# Minibinder mutations against an RNase III domain-containing protein

The target is an RNase III domain-containing protein from leotiomyceta.

Target sequence: MTERSVETILKYHFSNHELLEEALLAAGASVSSKDIQGDAKGNKRLALLGDSVLQEAVLEPWYNSKESTEEGHNRVKSLCGNKRLKEIAQRSGISDFIAKNPCQEGQVPQETAASTVEALVGAVYIDCGEDISKVHQVLEAIDFFKE

Starting binder: NSSMSRREFERRDGELRREIAAARRELYRAVRDPSSTEAELARLHDRISELIYERFELIEKARQ

Here is the predicted structure of the unmutated complex.
Amino acid sequence: MTERSVETILKYHFSNHELLEEALLAAGASVSSKDIQGDAKGNKRLALLGDSVLQEAVLEPWYNSKESTEEGHNRVKSLCGNKRLKEIAQRSGISDFIAKNPCQEGQVPQETAASTVEALVGAVYIDCGEDISKVHQVLEAIDFFKE
Amino acid sequence: NSSMSRREFERRDGELRREIAAARRELYRAVRDPSSTEAELARLHDRISELIYERFELIEKARQ
């Protein structure tokens, strides 16, 4: 069986693997389980940075689209919204790699899945040296702009 | 007359792009600084969102 990895999903190789591990850590996981290492806030700070990077990354398609400001703003909110980000996490396979409390069952909560996608974007942004074009390549790898 | 010349648009858009980049660097530093508060991070993030919105408005005005 070929082993899947987040780097394979993103088509991106991290120079600093601690960023990748931080991005995959659900908030609260290390408090709930002593077997999980990391900060109690998990990936929330990386997700905040990643959200700002993601908002910028979706501006370019709007700029070329001739849509109104209202339509462009609504499109950015839709693409960066928690529902969409959860869908991306699920269909890309990212959800399977989230470090969370092992006693949690069922689907990953929407906010946790969305935060993980945002945190991965933030982690790539830091790791690649603040290169938005590299972030675009990662978004293409996960089919972010499709549907 | 509310029309915007191409040169004026390029100047204003360049200023906004630089402001957004600077604000994102500030958020980046704050995210990695253990002493940063949640309120500070939220303000920095919200500032970036405001600048992005201003850029959307500028682009629409220039297209009219």

All structures and binding outcomes here are computed, and none has been measured.

## Trial 1: Arg25Lys, Ala30Val, Phe56Leu, Ile59Val

Q: Do the binder mutations Arg25Lys, Ala30Val, Phe56Leu and Ile59Val raise binding?

A: They don't; predicted binding is flat, so the starting design remains the parent, the best design so far. On the binder's first helix, Lys25 gains a salt bridge to target Glu130, while Val30 only grazes target Arg45. On the second, Leu56 and Val59 keep packing around target Leu59, Trp62 and Tyr63, a patch that seems to accept smaller hydrophobic residues.

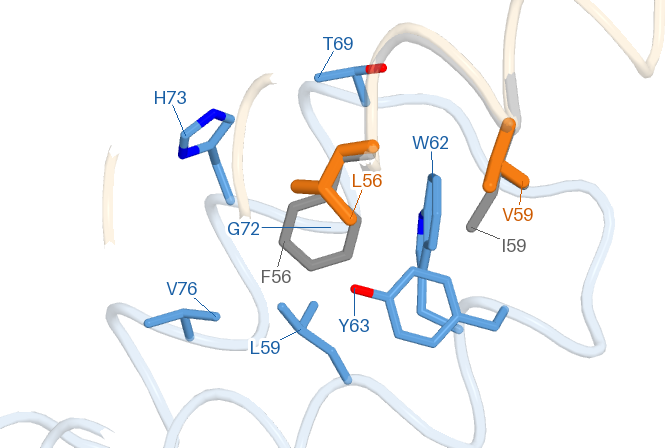
Phe56Leu and Ile59Val near target Leu59, Trp62 and Tyr63, with old side chains gray, new ones orange and target residues blue. The close-ups each come from a single predicted structure, whose polar contacts are dashed; only those that persist from model to model count as bonds in the text.

## Trial 2: Arg25Gly, Arg32Ile, Phe56Trp, Arg63Tyr

Q: Do Arg25Gly, Arg32Ile, Phe56Trp and Arg63Tyr make this a weaker binder?

A: Yes, far weaker in the prediction. Ile32 loses the salt bridge to target Glu22, and Tyr63 loses the hydrogen bond to the target's Tyr63 backbone. Trp56 leaves target Leu59 and Trp62 for His73 and Val76, perhaps because it is too bulky. Gly25 may also destabilize its helix, so no single cause stands out.

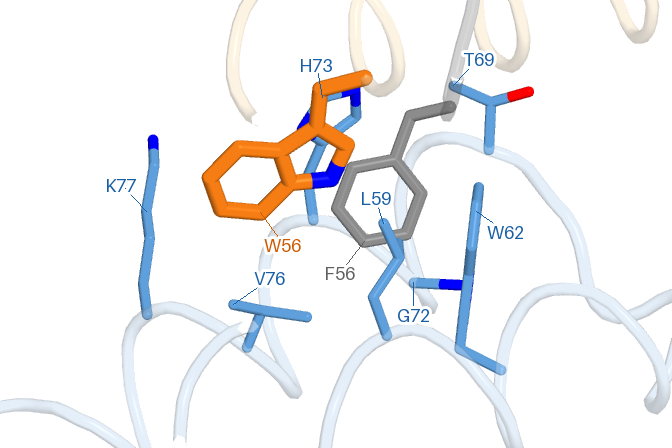
Phe56Trp among target Leu59, Trp62, His73 and Val76.

## Trial 3: Arg24Val, Leu27Phe

Q: Would the binder bind better or worse after Arg24Val and Leu27Phe?

A: Much worse, by the model, which cannot place it reliably. In the parent's first helix, Arg24 pairs with target Glu56 and lies against Tyr125, while Leu27 rests on target Leu48 and Leu49. Valine may be too short, or phenylalanine too large.

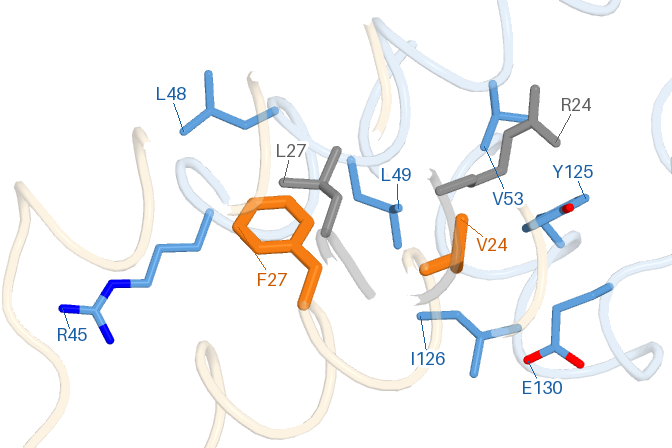
Arg24Val and Leu27Phe near target Leu48, Leu49 and Tyr125.

## Trial 4: Tyr28Ala, Val31Lys

Q: In which direction does binding move with Tyr28Ala and Val31Lys?

A: Sharply downward in the prediction, with no trustworthy binding arrangement. The parent's Tyr28 covers target Ile126 and Glu130, and its Val31 touches target Arg45. Alanine offers little packing surface and lysine could repel that arginine, so either may be responsible.

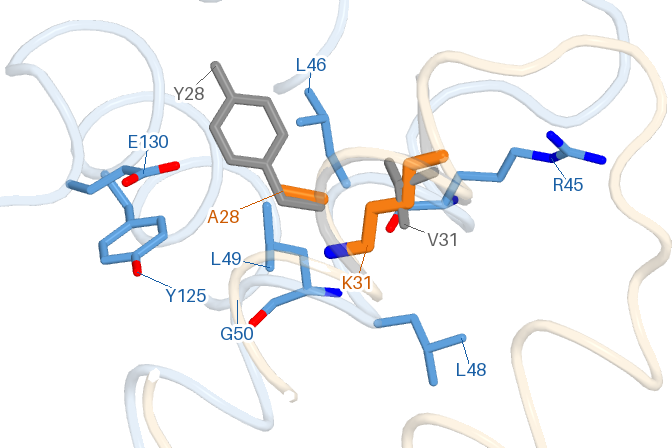
Tyr28Ala and Val31Lys laid onto the parent's pose, near target Arg45, Leu49 and Glu130.

## Trial 5: Arg24Leu, Asp33Asn

Q: True or false: would Arg24Leu and Asp33Asn boost affinity?

A: True; predicted affinity goes up, and this variant becomes the parent. Leu24 gives up the salt bridge to target Glu56 and settles against target Ser52, Val53 and Tyr125, a largely nonpolar surface that plausibly suits leucine. In the binder's loop, Asn33 keeps the backbone hydrogen bond to target Arg45. The contacts point toward position 24, though this trial cannot separate the mutations.

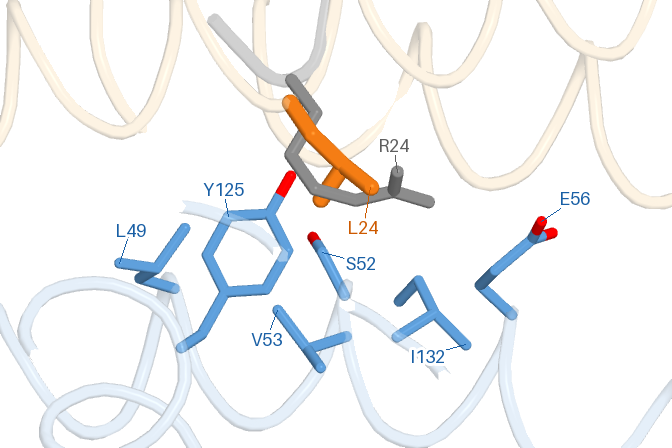
Arg24Leu beside target Ser52, Val53, Glu56 and Tyr125.

## Trial 6: Tyr28Thr

Q: Is binding impaired by Tyr28Thr?

A: Not at all; it is predicted to improve, and Thr28 is carried forward. Tyrosine touched target Leu49, Ile126 and Glu130, whereas threonine reaches only Glu130. Binder Arg55 gains a salt bridge to target Glu60 as binder Arg25 loses one to Glu130. Removing the ring may let the helices settle better, but the contacts give no clear explanation.

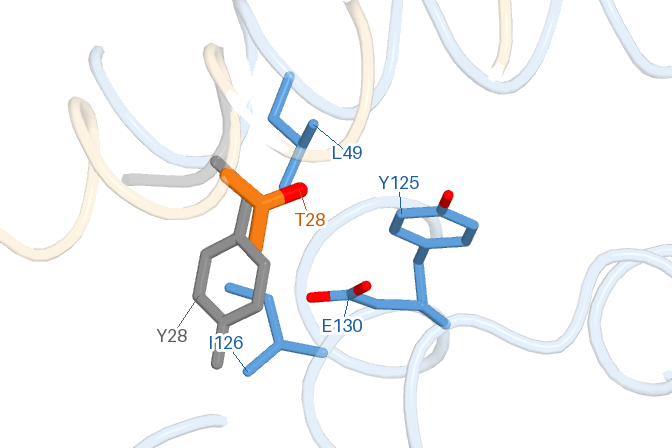
Tyr28Thr near target Leu49, Ile126 and Glu130.

## Trial 7: Arg55Lys, Ile59Val

Q: Do Arg55Lys and Ile59Val raise binding?

A: They don't; modelled binding is level, and the parent stays. On the second helix, Lys55 drops arginine's salt bridges to target Glu56 and Glu60 and leans on target Tyr63. Val59 still meets target Trp62 and Tyr63. Those bridges seem dispensable, although a new hydrogen bond from binder Asp13 to target Tyr63 may compensate.

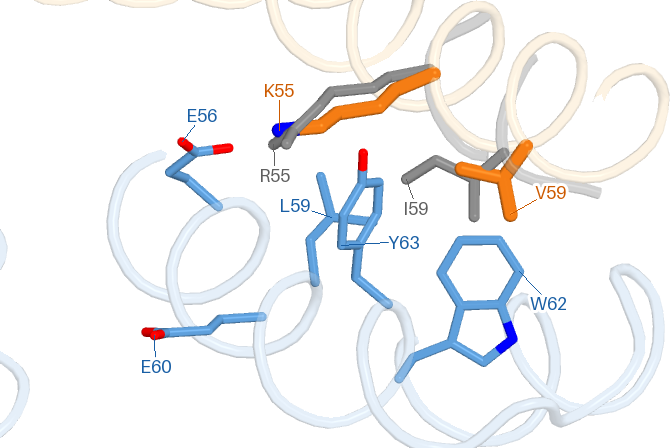
Arg55Lys and Ile59Val near target Glu56, Glu60, Trp62 and Tyr63.

## Trial 8: Leu41Arg, His45Leu, Ser49Asn, Glu60Arg

Q: Do Leu41Arg, His45Leu, Ser49Asn and Glu60Arg weaken the binder?

A: Yes, it is predicted to be weaker. Along the second helix, Arg41 brings positive charge close to target Arg45, Leu45 cannot keep histidine's hydrogen bond to target Asp51, and Arg60 loses glutamate's hydrogen bonds to target Thr69. Asn49 hardly reaches target Gln55. Repulsion and lost polar contacts could both contribute.

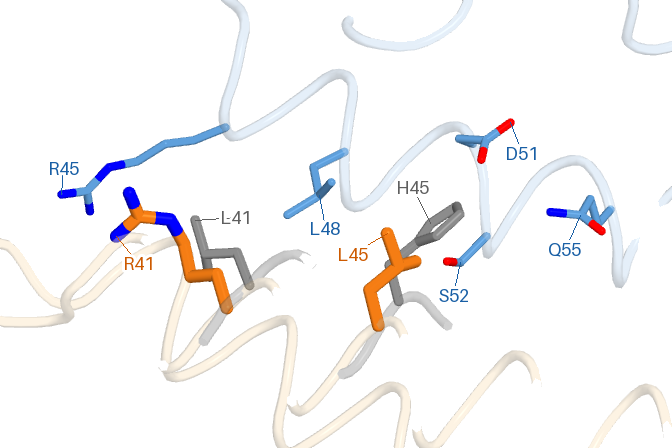
Leu41Arg and His45Leu near target Arg45, Leu48 and Asp51.

## Trial 9: Ser49Thr

Q: Would the binder bind better or worse after Ser49Thr?

A: Neither; it is expected to be similar, so serine stays. Threonine turns a glancing contact with target Gln55 into packing and a hydrogen bond. That bond may do little more than replace bonds to water.

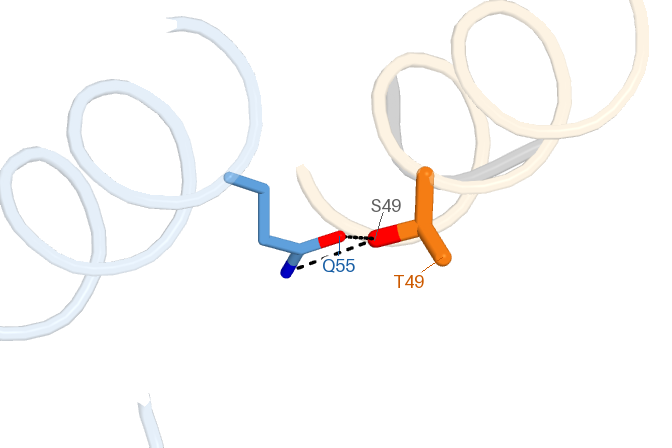
Ser49Thr beside target Gln55.

## Trial 10: Val31Glu, His45Ser

Q: Which way does binding shift with Val31Glu and His45Ser?

A: Downward; computed binding deteriorates. Glu31 adds backbone-mediated hydrogen bonds with target Arg45 and Leu46 but approaches the like charge of target Glu22. Ser45 bonds to target Ser52 in place of Asp51. The loss could come from repulsion, from removing histidine, or from both.

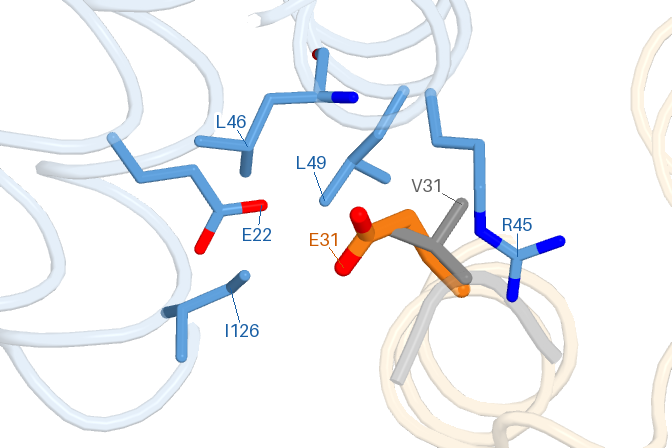
Val31Glu near target Glu22, Arg45 and Leu46.

## Trial 11: Thr28Val

Q: True or false: would Thr28Val boost affinity?

A: False; predicted affinity stays level, and the parent is kept. Valine replaces threonine's hydroxyl with a methyl group, extending the packing from target Glu130 to Leu49, Tyr125 and Ile126. Meanwhile, binder Arg55 loses its salt bridge to target Glu60. Compact, branched shape may matter more here than polarity.

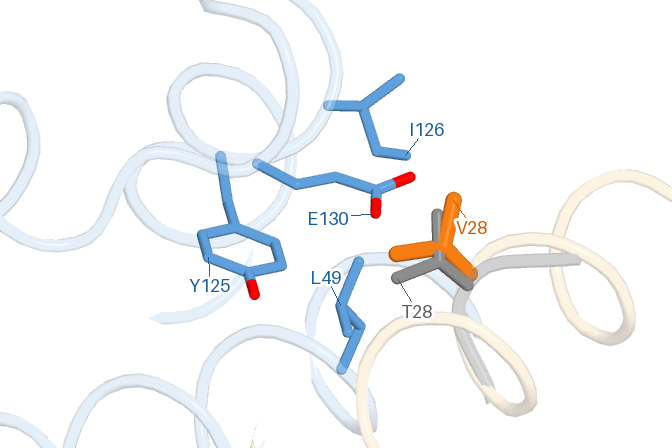
Thr28Val among target Leu49, Tyr125, Ile126 and Glu130.

## Trial 12: Leu27His, Thr28Val, Val31Glu, Phe56Met

Q: Is binding impaired by Leu27His, Thr28Val, Val31Glu and Phe56Met?

A: No, it is enhanced in the prediction, and all four mutations enter the new parent. His27 keeps contact with target Leu49, adds Leu48 and hydrogen-bonds to Ser52. Val28 packs as in trial 11, while Glu31 lies along target Arg45, Leu46 and Leu49, still near Glu22. Flexible Met56 retains target Leu59 and Trp62 and reaches Thr69, Gly72 and His73.

Thr28Val was neutral alone, so the gain probably involves the others, though none is isolated. Glu31 is tolerated here, which casts suspicion on His45Ser in trial 10.

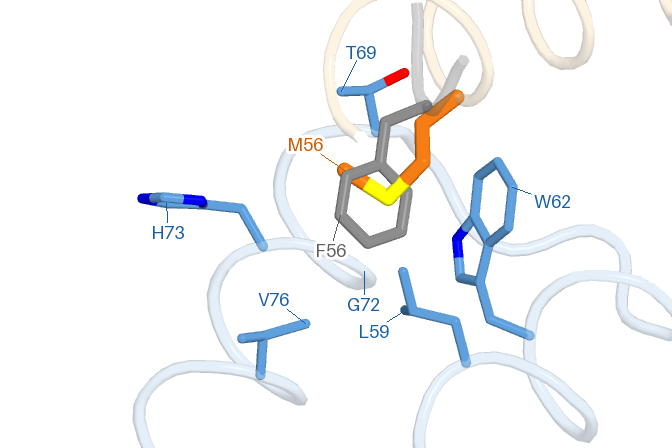
Phe56Met among target Leu59, Trp62, Thr69, Gly72 and His73.

## Trial 13: Tyr53Gln

Q: Does Tyr53Gln raise binding?

A: It doesn't; predicted binding is flat, and tyrosine is retained. This second-helix position trades packing on target Thr69 for a hydrogen bond to target His73. An aromatic ring does not appear essential here.

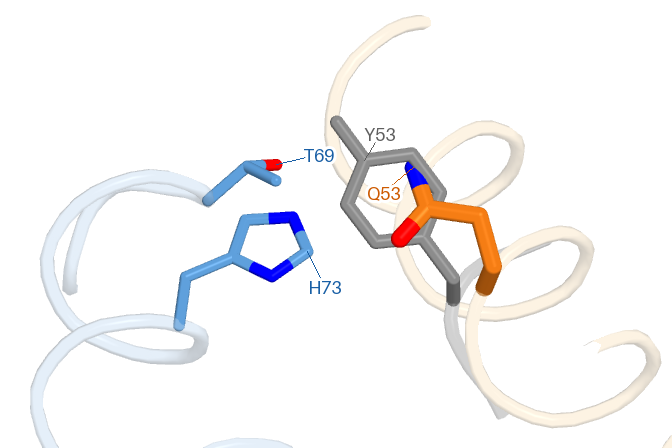
Tyr53Gln near target Thr69 and His73.

## Trial 14: Ser36Tyr

Q: Does Ser36Tyr make this a weaker binder?

A: No, modelled binding is essentially unchanged, and the parent stands. This loop residue bonds to target Arg45 through its backbone, which tyrosine does just as serine did. The ring finds no partner on the target.

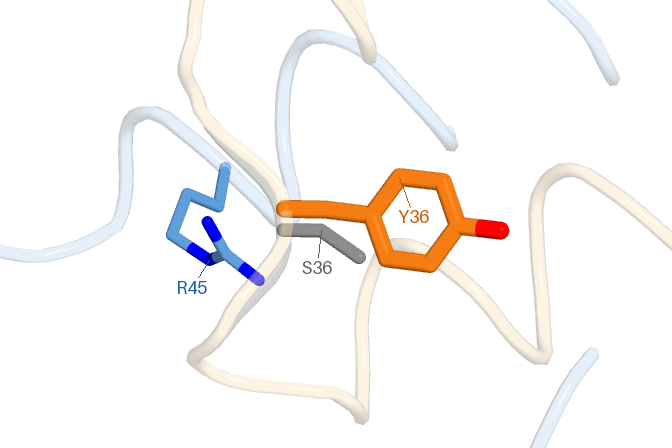
Ser36Tyr beside target Arg45.

## Trial 15: Leu24Tyr, Ala30Pro, Ile48Leu, Tyr53Phe

Q: Would binding be better or worse after Leu24Tyr, Ala30Pro, Ile48Leu and Tyr53Phe?

A: Far worse, according to the prediction. Tyr24 adds hydrogen bonds to target Ser52 and Glu56, and Leu48 and Phe53 keep their predecessors' contacts. However, binder positions 30 and 31 lose their backbone bonds to target Arg45, and His27 loses its bond to target Ser52. Proline may distort the first helix, or the larger Tyr24 may displace it.

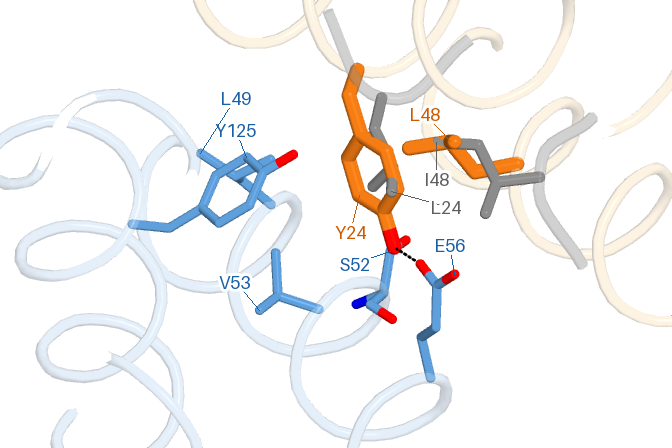
Leu24Tyr and Ile48Leu near target Ser52, Val53, Glu56 and Tyr125.

## Trial 16: Asn33Asp

Q: In which direction does Asn33Asp move binding?

A: In neither; predicted binding holds steady, and Asn33 stays. Both residues use the loop backbone to bond to target Arg45. Since this reverses one mutation from trial 5 without apparent cost, Arg24Leu probably supplied that gain.

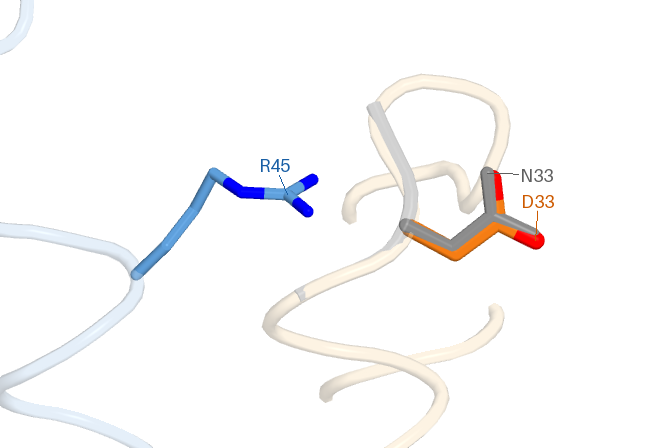
Asn33Asp beside target Arg45.

## Trial 17: Leu24Arg, His45Leu, Ser49Ile, Arg63Ala

Q: True or false: would Leu24Arg, His45Leu, Ser49Ile and Arg63Ala boost affinity?

A: False; predicted affinity falls steeply, and the binder's placement becomes uncertain. The mutations remove Leu24's nonpolar packing and the side chains that bond to target Asp51 and Gln55. They also remove Arg63, which bonds to the backbone of target Trp62, Tyr63, Ser65 and Glu67. The damage may be cumulative.

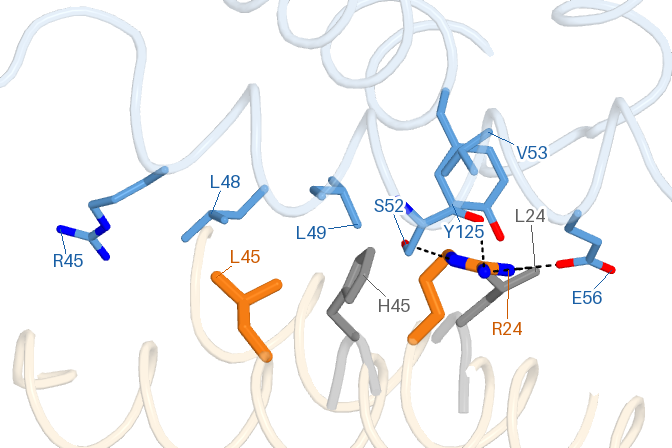
Leu24Arg and His45Leu near target Leu48, Ser52, Val53 and Tyr125.

## Trial 18: Arg32His, Ser36Lys, His45Ser, Glu60Ser

Q: Is binding impaired by Arg32His, Ser36Lys, His45Ser and Glu60Ser?

A: Yes, severely in the model. His32 loses the salt bridge to target Glu22, and Ser45 bonds to target Ser52 but no longer to Asp51 or Gln55. Ser60 keeps only part of glutamate's hold on target Thr69, while Lys36 preserves the backbone bond to target Arg45. The shortened side chains seem the likeliest causes.

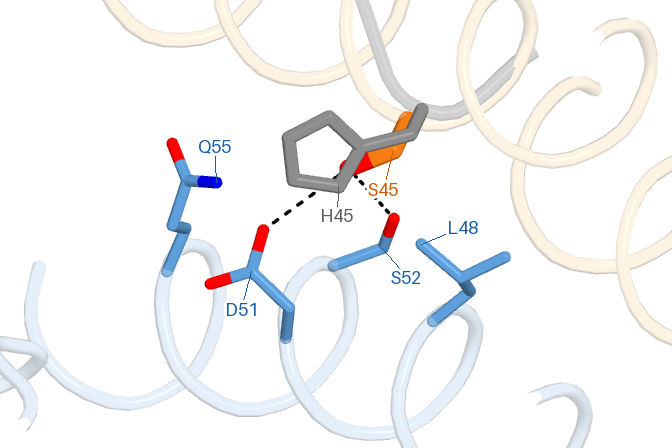
His45Ser near target Leu48, Asp51, Ser52 and Gln55.

## Trial 19: Ser36Asp, Leu41Trp, Met56Asn, Glu60His

Q: Do Ser36Asp, Leu41Trp, Met56Asn and Glu60His raise binding?

A: They don't; they lower predicted binding. Asp36 loses its hold on target Arg45, though Trp41 still lies against it. Asn56 trades much of methionine's packing for hydrogen bonds to target Trp62 and His73, and His60 abandons target Thr69. Polar asparagine may suit this hydrophobic patch poorly, but its effect is not isolated.

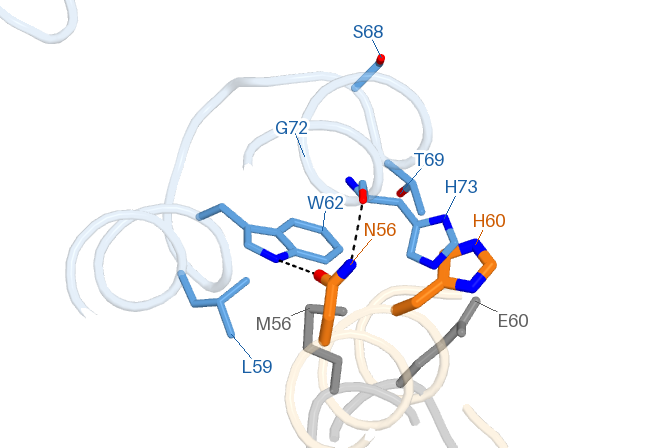
Met56Asn and Glu60His near target Leu59, Trp62, Thr69 and His73.

## The final design

The best design comes from trial 12 and is predicted to bind far better than the start, with a confidently modelled interface. It carries Arg24Leu, Leu27His, Tyr28Val, Val31Glu, Asp33Asn and Phe56Met.

Final binder: NSSMSRREFERRDGELRREIAAALREHVRAERNPSSTEAELARLHDRISELIYERMELIEKARQ

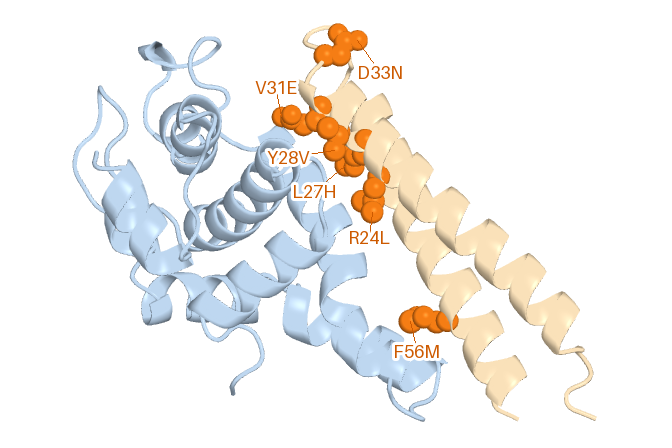
The final complex, with the target pale blue, the binder pale orange and side chains that differ from the start as orange spheres.

## What this target wants from a binder

On the binder's first helix, the predictions favor leucine at 24 against target Val53 and Tyr125, and compact threonine or valine at 28. His27 and Glu31 fit the best combination, packing around target Leu49, and Arg32 supplies a salt bridge to target Glu22. Target Arg45 is held largely by binder backbone, which probably explains the tolerated swaps at loop positions 33 and 36.

On the second helix, they favor a hydrophobic residue such as methionine at 56, with isoleucine or valine at 59, against target Leu59, Trp62 and Tyr63. His45 bonds to target Asp51 and Gln55, Glu60 to target Thr69, and Arg63 to nearby target backbone. Every variant replacing one of these three fared worse, although always alongside other mutations.

With the same caveat, the predictions discourage proline at 30, tryptophan or asparagine at 56, and positive charge at 31 or 41, facing target Arg45. An added hydrogen bond, as with Thr49 or Gln53, is not enough by itself to improve predicted binding.